Student: What surface does this nanobody cover on its target, the DUF4262 domain-containing protein from Streptomycetaceae?

The target sequence is: MRVRCLQIIHPAADIPVAEFEGIRVGGVYPVLEMVTYDIDCQIRVLGADTPDPGLLWDPADFETVDTWIPPGWTLVIAGGRTRLADARWQRPGFWADYTHGDPQALADYEHVKRELLAATPPTEN

The starting nanobody is: EVQLQASGGGLVQAGGSLRLSCAASGSSDLSNKAAWYRQSPGKERELVAKSYRGQIQYADSVKGRFTISNDAAKNTVDLQMNSLKPEDTAVYYCNARVFNSQNRYYYFEYVWGQGTQVTVSS

Structure prediction before any mutation:
Amino acid sequence: MRVRCLQIIHPAADIPVAEFEGIRVGGVYPVLEMVTYDIDCQIRVLGADTPDPGLLWDPADFETVDTWIPPGWTLVIAGGRTRLADARWQRPGFWADYTHGDPQALADYEHVKRELLAATPPTEN
Amino acid sequence: EVQLQASGGGLVQAGGSLRLSCAASGSSDLSNKAAWYRQSPGKERELVAKSYRGQIQYADSVKGRFTISNDAAKNTVDLQMNSLKPEDTAVYYCNARVFNSQNRYYYFEYVWGQGTQVTVSS
Repeated sequence: MRVRCLQIIHPAADIPVAEFEGIRVGGVYPVLEMVTYDIDCQIRVLGADTPDPGLLWDPADFETVDTWIPPGWTLVIAGGRTRLADARWQRPGFWADYTHGDPQALADYEHVKRELLAATPPTEN
Repeated sequence: EVQLQASGGGLVQAGGSLRLSCAASGSSDLSNKAAWYRQSPGKERELVAKSYRGQIQYADSVKGRFTISNDAAKNTVDLQMNSLKPEDTAVYYCNARVFNSQNRYYYFEYVWGQGTQVTVSS
């Protein structure tokens, strides 16, 4: 699944910007996960040339470029939250483990990212 | 470290007013997405008001009496509560999206504030 960035509203300044955290207006990026909460929906988008797996973004600022969902993705509903992501990332605390350098979390992230990028057509950003 | 602090609670007579405030501490900034919830003893937490990028929603029970507002310059989200009733007695919690450069993977995640007690006497 890939999305095009339609706008970027700086999260603190609440003003339009051309780029932020490896995402630029008009760029096309892979979606790493989608999470819904009680009052909000978020997508994690892989930015260009970022060392980290990216930020949670507002889906309203994007449009789909393709609708294909990777075969390894699962949907988990728990505690009033829905998460659509690769099964290897669904465990509680995965991103905390990744941040702390847990070898399994690092390996899972890199493996899933490689599979996702290999299945995604090249795009101009 | 990301923290939210809710303040402004207290004891007030029915028909009175209170202003609750929620502030981010440390180097954290509130985003343009914030909400107030409340919880009475023995009941489920309920949404009171939310502000989502300038779109505002209220619970029916507080509509016309409560006003949510954001102050980006002060880095706060406030709840002005007017015409208070005994049934408004609860612990009030703020919930907001924040960013913290030391914890990037929780960037834009919702964080809860500590509760502030509001008690409305008849």

Tutor: It covers mostly loops, where acidic side chains mix with nonpolar ones, using its three binding loops, the CDRs, and some framework. All structures and binding outcomes here are computed predictions rather than measurements. Numbering is sequential along each chain, not by an antibody scheme.

Student: Take R97F+F108N in CDR3. Arg97 forms a salt bridge with target Asp40, touches Gln42 and hydrogen-bonds to the Leu56 backbone. Phe108 rests on target Pro11, Leu55 and Leu56. What happens?

Tutor: The pair is predicted to improve binding greatly, so this variant becomes the parent, the design that further changes build on. The pose shifts. Phe97 lies against target Gln42 and Leu56, while Asn108 touches both target leucines and hydrogen-bonds to the Leu56 backbone. Binder Phe99 also settles onto target Pro11 and Leu55. Better nonpolar packing may contribute, but neither change can be credited alone.

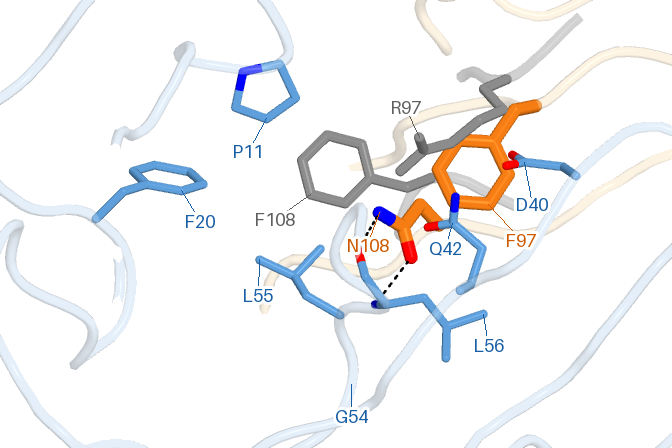
R97F+F108N near target Pro11, Gln42, Leu55 and Leu56, with old side chains gray, new ones orange and target residues blue. The close-ups each come from a single predicted structure, whose polar contacts are dashed; the description keeps to bonds found in a majority of the models.

Student: What about R53K+F99Y? Arg53 in CDR2 pairs with target Asp58 and Asp61, and Phe99 in CDR3 covers target Pro11, Ala12, Phe20 and Leu55.

Tutor: Together they are predicted to impair binding severely, and the parent stays. Lys53 keeps the salt bridges but stops packing against target Asp58, and Tyr99 loses target Ala12. The cost could come from losing arginine's flat surface, bringing a hydroxyl to a nonpolar patch, or both.

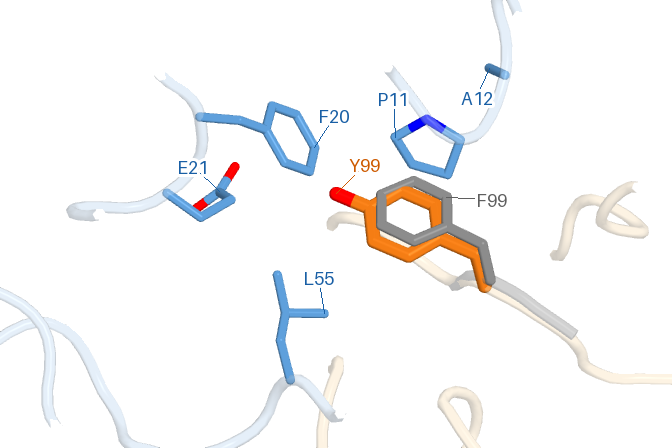
F99Y beside target Pro11, Ala12, Phe20 and Leu55.

Student: And N108W? Asn108 touches target Leu55 and Leu56 and hydrogen-bonds to the latter's backbone.

Tutor: Predicted binding is badly impaired, so the change is dropped. No reliable bound arrangement emerges. Tryptophan may be too bulky so near the target backbone.

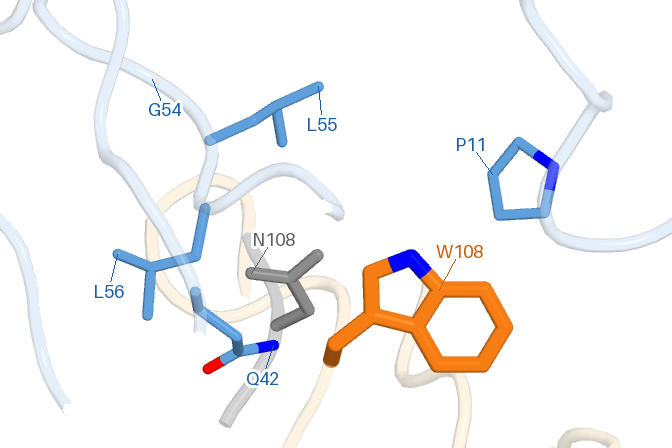
N108W with target Gly54, Leu55 and Leu56.

Student: How does F99E fare, replacing the ring that covers target Pro11, Ala12, Phe20 and Leu55?

Tutor: It is predicted to impair binding sharply, and Phe99 stays. The nanobody cannot be placed with confidence. Burying a carboxylate there would probably strip away its water without offering a partner charge.

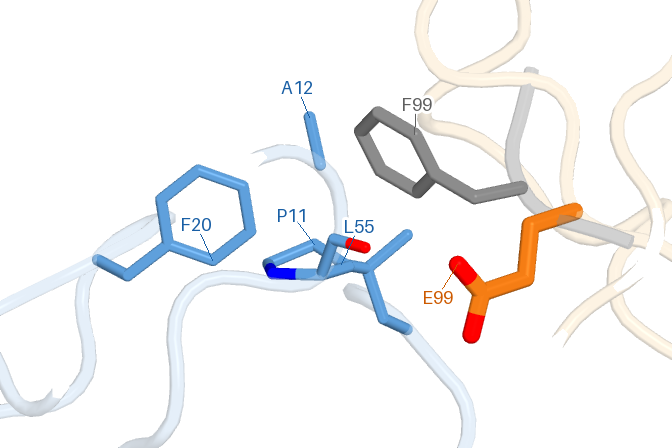
F99E amid target Pro11, Ala12, Phe20 and Leu55.

Student: Tyr110 in CDR3 lies against target Tyr37, Ile39 and Asp40, hydrogen-bonding to that aspartate. What does Y110F do?

Tutor: It greatly impairs predicted binding and is not kept. Phe110 touches only target Tyr37, and the pose moves: binder Lys33 loses target Asp58, and binder Tyr52 loses target Asp40. Since only a hydroxyl is removed, its hydrogen bond likely helps hold the surrounding interface in position.

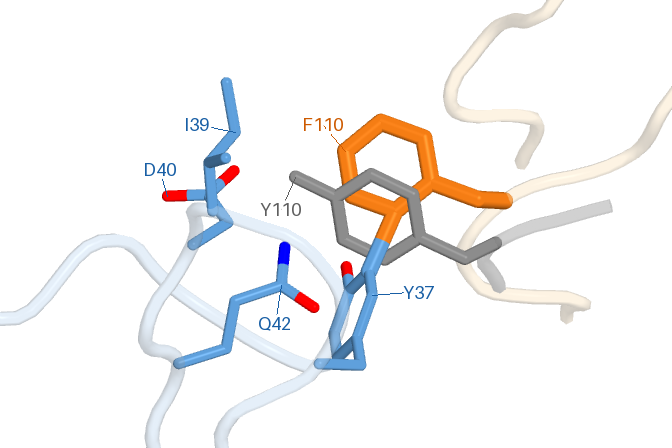
Y110F next to target Tyr37, Ile39 and Asp40.

Student: What of F99M, again at the ring touching target Pro11, Ala12, Phe20 and Leu55?

Tutor: Binding is predicted to stay about the same, so the parent stands. Met99 keeps those contacts except Ala12, and binder Tyr107 gains target Thr99. A long, flexible nonpolar chain seems able to stand in for the ring.

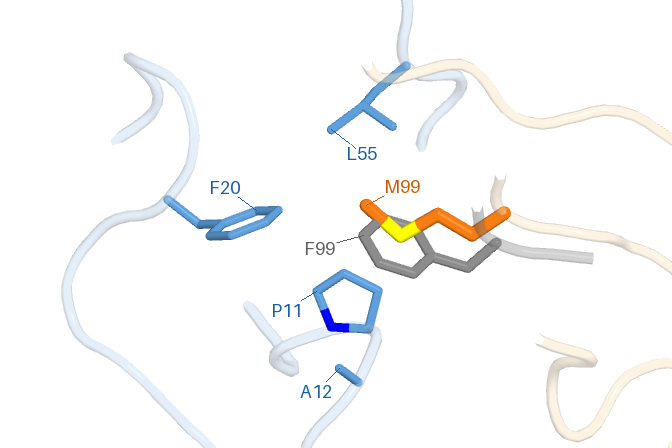
F99M against target Pro11, Ala12, Phe20 and Leu55.

Student: In the parent, Tyr105 of CDR3 leans on target Asp52. What follows from Y105R?

Tutor: It is predicted to improve binding, and this variant becomes the parent. Arg105 still leans on target Asp52 but now forms a salt bridge with it. It also touches target Thr99 and hydrogen-bonds to its backbone. The gain plausibly comes from giving a nearby acid a positive partner.

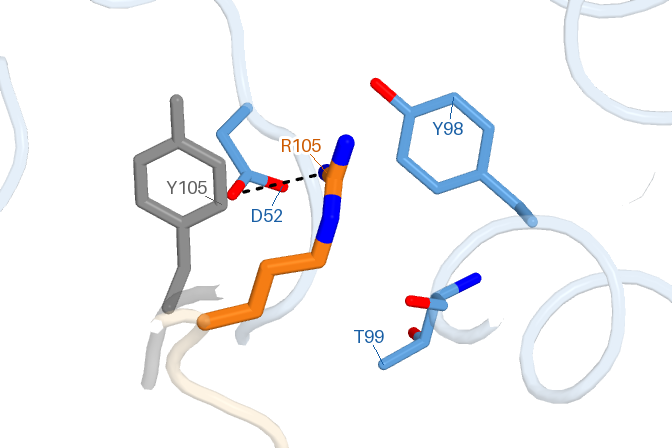
Y105R with target Asp52, Tyr98 and Thr99.

Student: Lys33 in CDR1 makes salt bridges with target Asp40 and Asp58. How about K33Q?

Tutor: The prediction is heavily impaired binding, so Lys33 remains. There is no trustworthy pose to inspect. Glutamine is polar but neutral, and presumably cannot replace a positive charge between these acids.

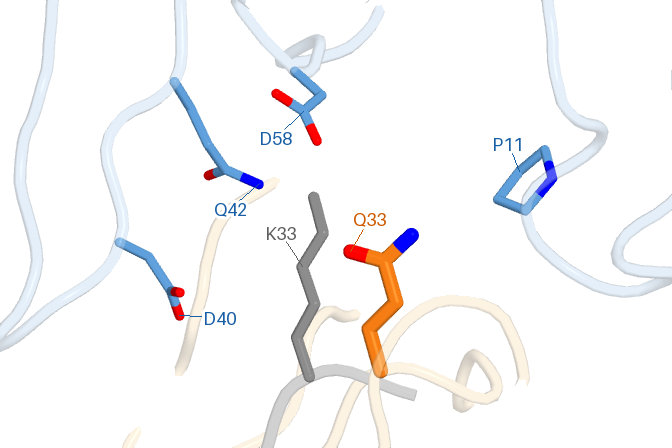
K33Q near target Asp40, Gln42 and Asp58.

Student: And Y107D, where the CDR3 tyrosine currently rests on target Trp95?

Tutor: That is predicted to impair binding greatly and is discarded. Asp107 only grazes target Leu55, while binder Phe97 and Asn108 both stop packing against target Leu56. The ring may help seat the loop, and an added acid probably suits this acidic surface poorly.

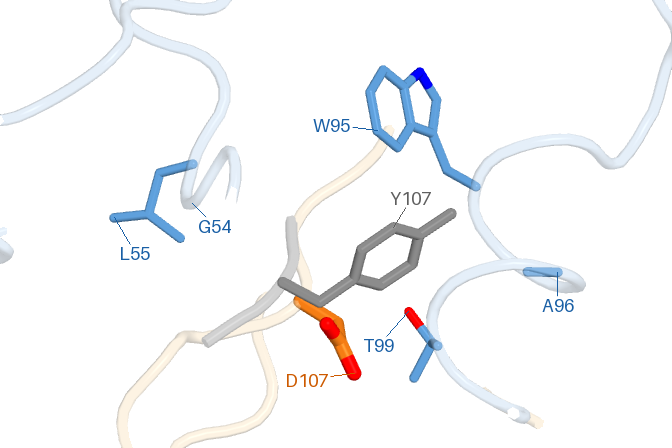
Y107D among target Gly54, Leu55, Trp95 and Thr99.

Student: Binder Gln55 in CDR2 has no lasting contact with the target. Does Q55K matter?

Tutor: Predicted binding is essentially unchanged, and the parent is retained. Lys55 finds no regular partner either, so its charge seems to add nothing here.

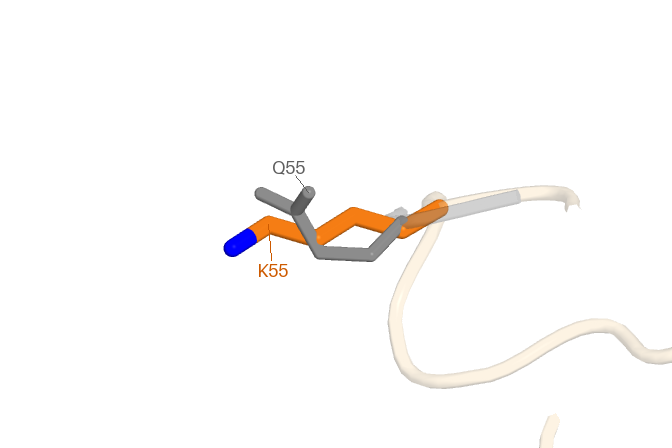
Q55K, with no target residue close enough to draw.

Student: What about N108R, replacing the asparagine that touches target Leu55 and Leu56 and bonds to the Leu56 backbone?

Tutor: Binding is predicted to be strongly impaired, so Asn108 stays. No dependable pose appears. Arginine can donate hydrogen bonds, but its result, like tryptophan's, suggests that the parent's arrangement needs a compact residue here.

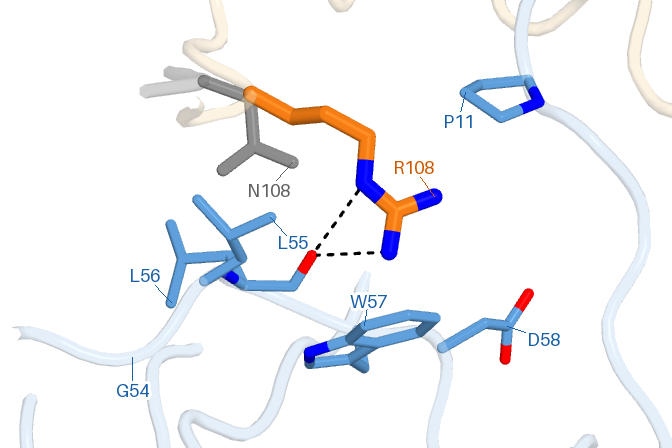
N108R beside target Leu55, Leu56 and Asp58.

Student: Arg104 in CDR3 pairs with target Glu21 and Asp52 in the starting design, but has no stable contact in the parent. What does R104G do?

Tutor: It improves predicted binding and is carried into the new parent. Gly104 has no stable contact either, though binder Lys50 gains a hydrogen bond to the backbone of target Ile39. Glycine may let the loop bend more comfortably, but local contacts do not explain the gain.

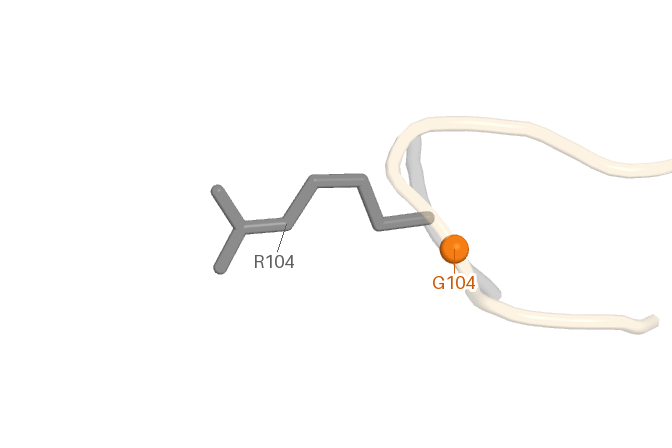
R104G, with no target residue within drawing range.

Student: How does K33Q fare on this parent, where Lys33 still bridges target Asp40 and Asp58?

Tutor: Again it is predicted to impair binding severely and is dropped. Gln33 makes no consistent contact. Binder Lys50 gains a salt bridge to target Asp40, but it and binder Ala35 lose target Ile39. A neighboring lysine apparently cannot make up for the missing charge.

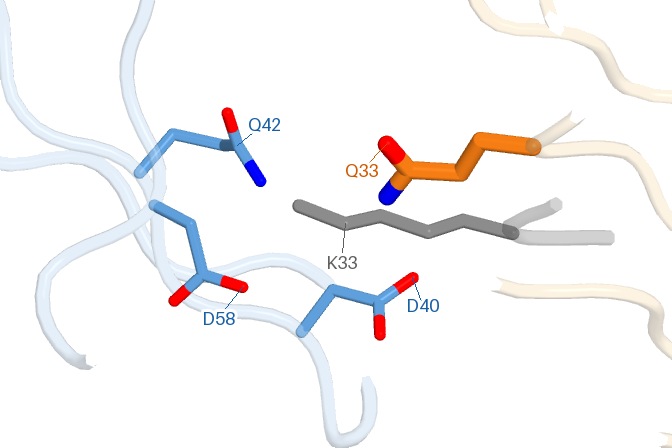
K33Q with target Asp40, Gln42 and Asp58.

Student: Asp29 in CDR1 just brushes target Ala12. What comes of D29Y?

Tutor: Binding is expected to remain much the same, and the parent holds. Tyr29 packs against target Ala12, while binder Arg53 loses its packing against target Asp58. Extra contact at this edge seems to be worth little.

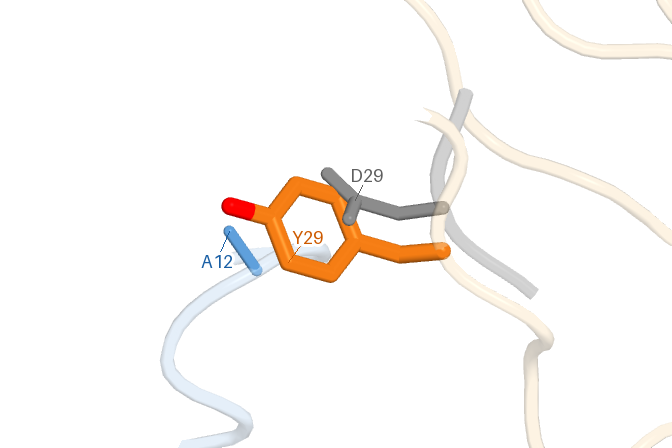
D29Y beside target Ala12.

Student: And D29Y+N103R? Asp29 skims target Ala12, and Asn103 in CDR3 has no regular partner.

Tutor: The pair leaves predicted binding about level, so neither is adopted. Tyr29 again meets target Ala12, and Arg103 engages nothing consistently, which may be why its charge brings no evident benefit.

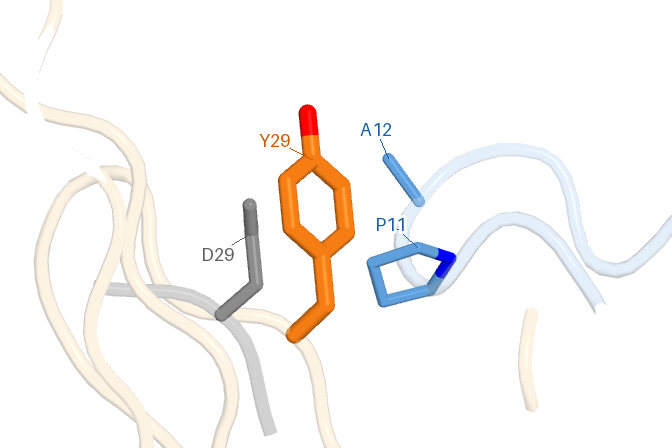
D29Y near target Pro11 and Ala12.

Student: What does Q55K do on the current parent, where binder Gln55 still lacks a lasting contact?

Tutor: This time it is predicted to impair binding, and Gln55 stays. Lys55 still holds nothing on the target, so the contacts leave the loss unexplained. The same change can evidently fare differently on different parents.

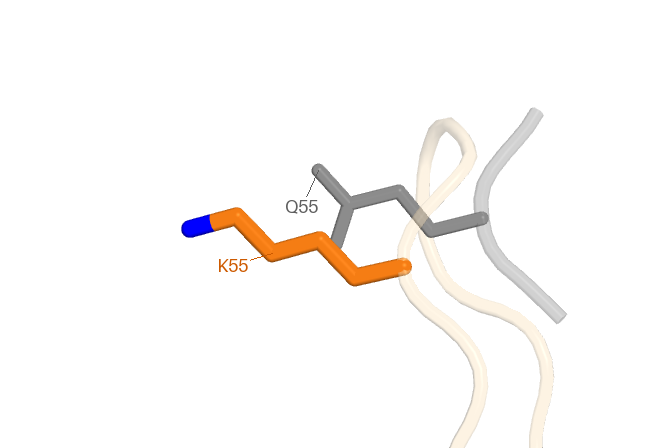
Q55K, with no target residue near enough to show.

Student: Consider F99L. Phe99 still spans target Pro11, Ala12, Phe20 and Leu55.

Tutor: Leucine impairs predicted binding and is not kept. Leu99 retains target Pro11 and Ala12 but loses Phe20 and Leu55. Methionine reaches both of those and is tolerated, so reach probably matters alongside nonpolar character.

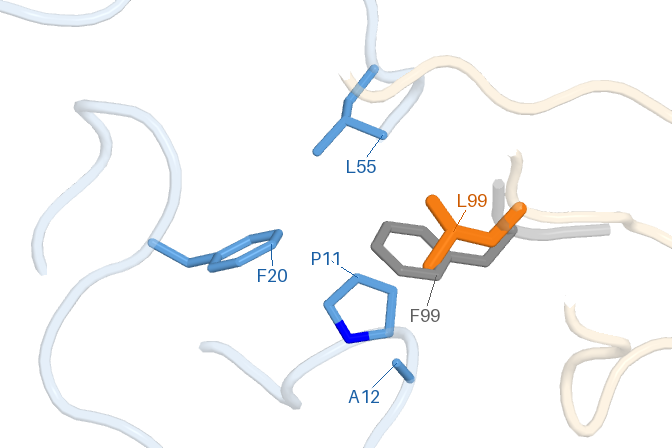
F99L with target Pro11, Ala12, Phe20 and Leu55.

Student: Binder Phe97 sits against target Gln42 and Leu56. What about F97K?

Tutor: It is predicted to impair binding greatly, leaving the parent in place. Lys97 hydrogen-bonds to target Gln42 and the Leu56 backbone and still packs against Leu56. However, binder Lys50 loses its bond to target Ile39, and binder Tyr52 and Arg53 lose packing against target Asp40 and Asp58, respectively. The new bonds apparently cannot replace the way the ring seats the interface.

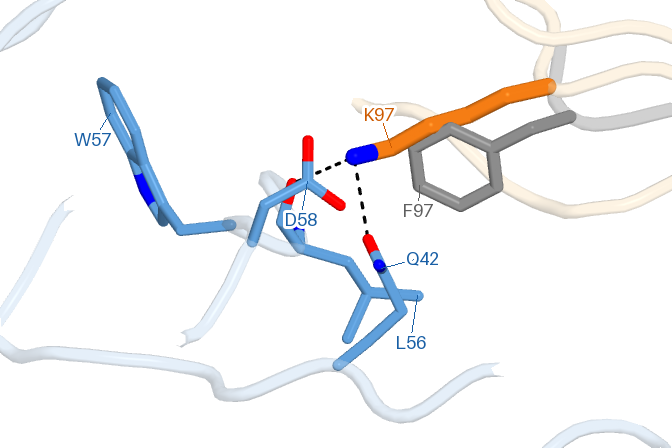
F97K near target Gln42, Leu56 and Asp58.

Student: Which design comes out best overall?

Tutor: The one carrying R97F+R104G+Y105R+F108N. It is predicted to bind far better than the start, with moderate confidence in its modelled interface.

Its sequence is: EVQLQASGGGLVQAGGSLRLSCAASGSSDLSNKAAWYRQSPGKERELVAKSYRGQIQYADSVKGRFTISNDAAKNTVDLQMNSLKPEDTAVYYCNAFVFNSQNGRYYNEYVWGQGTQVTVSS

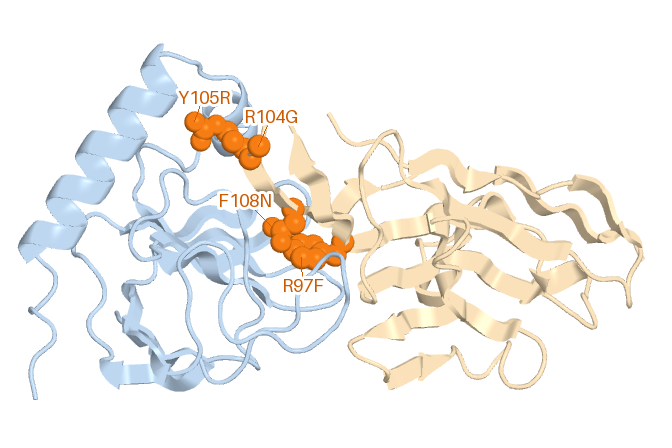
The whole final complex, with the target pale blue, the binder pale orange and side chains that differ from the start as orange spheres.

Student: So what does this target want from a binder?

Tutor: The predictions favor positive charges placed directly against its acids: binder Lys33 between target Asp40 and Asp58, and binder Arg105 at target Asp52. Binder Arg53 likewise pairs with target Asp58 and Asp61, though no variant isolates its contribution.

They also favor nonpolar packing from CDR3, with Phe97 on target Gln42 and Leu56, phenylalanine or methionine at 99 reaching target Phe20 and Leu55, and the ring of binder Tyr107 retained. For hydrogen bonds, they prefer the binder's compact Asn108 at the target Leu56 backbone and its Tyr110 hydroxyl at target Asp40. Glycine is preferred to arginine at binder position 104, perhaps for flexibility.

Adding positive charge without a partner brings no predicted gain. On the binder, the predictions argue against neutralizing 33, putting lysine at 97 or acids at 99 and 107, shortening the reach of 99, enlarging 108, and removing the hydroxyl at 110.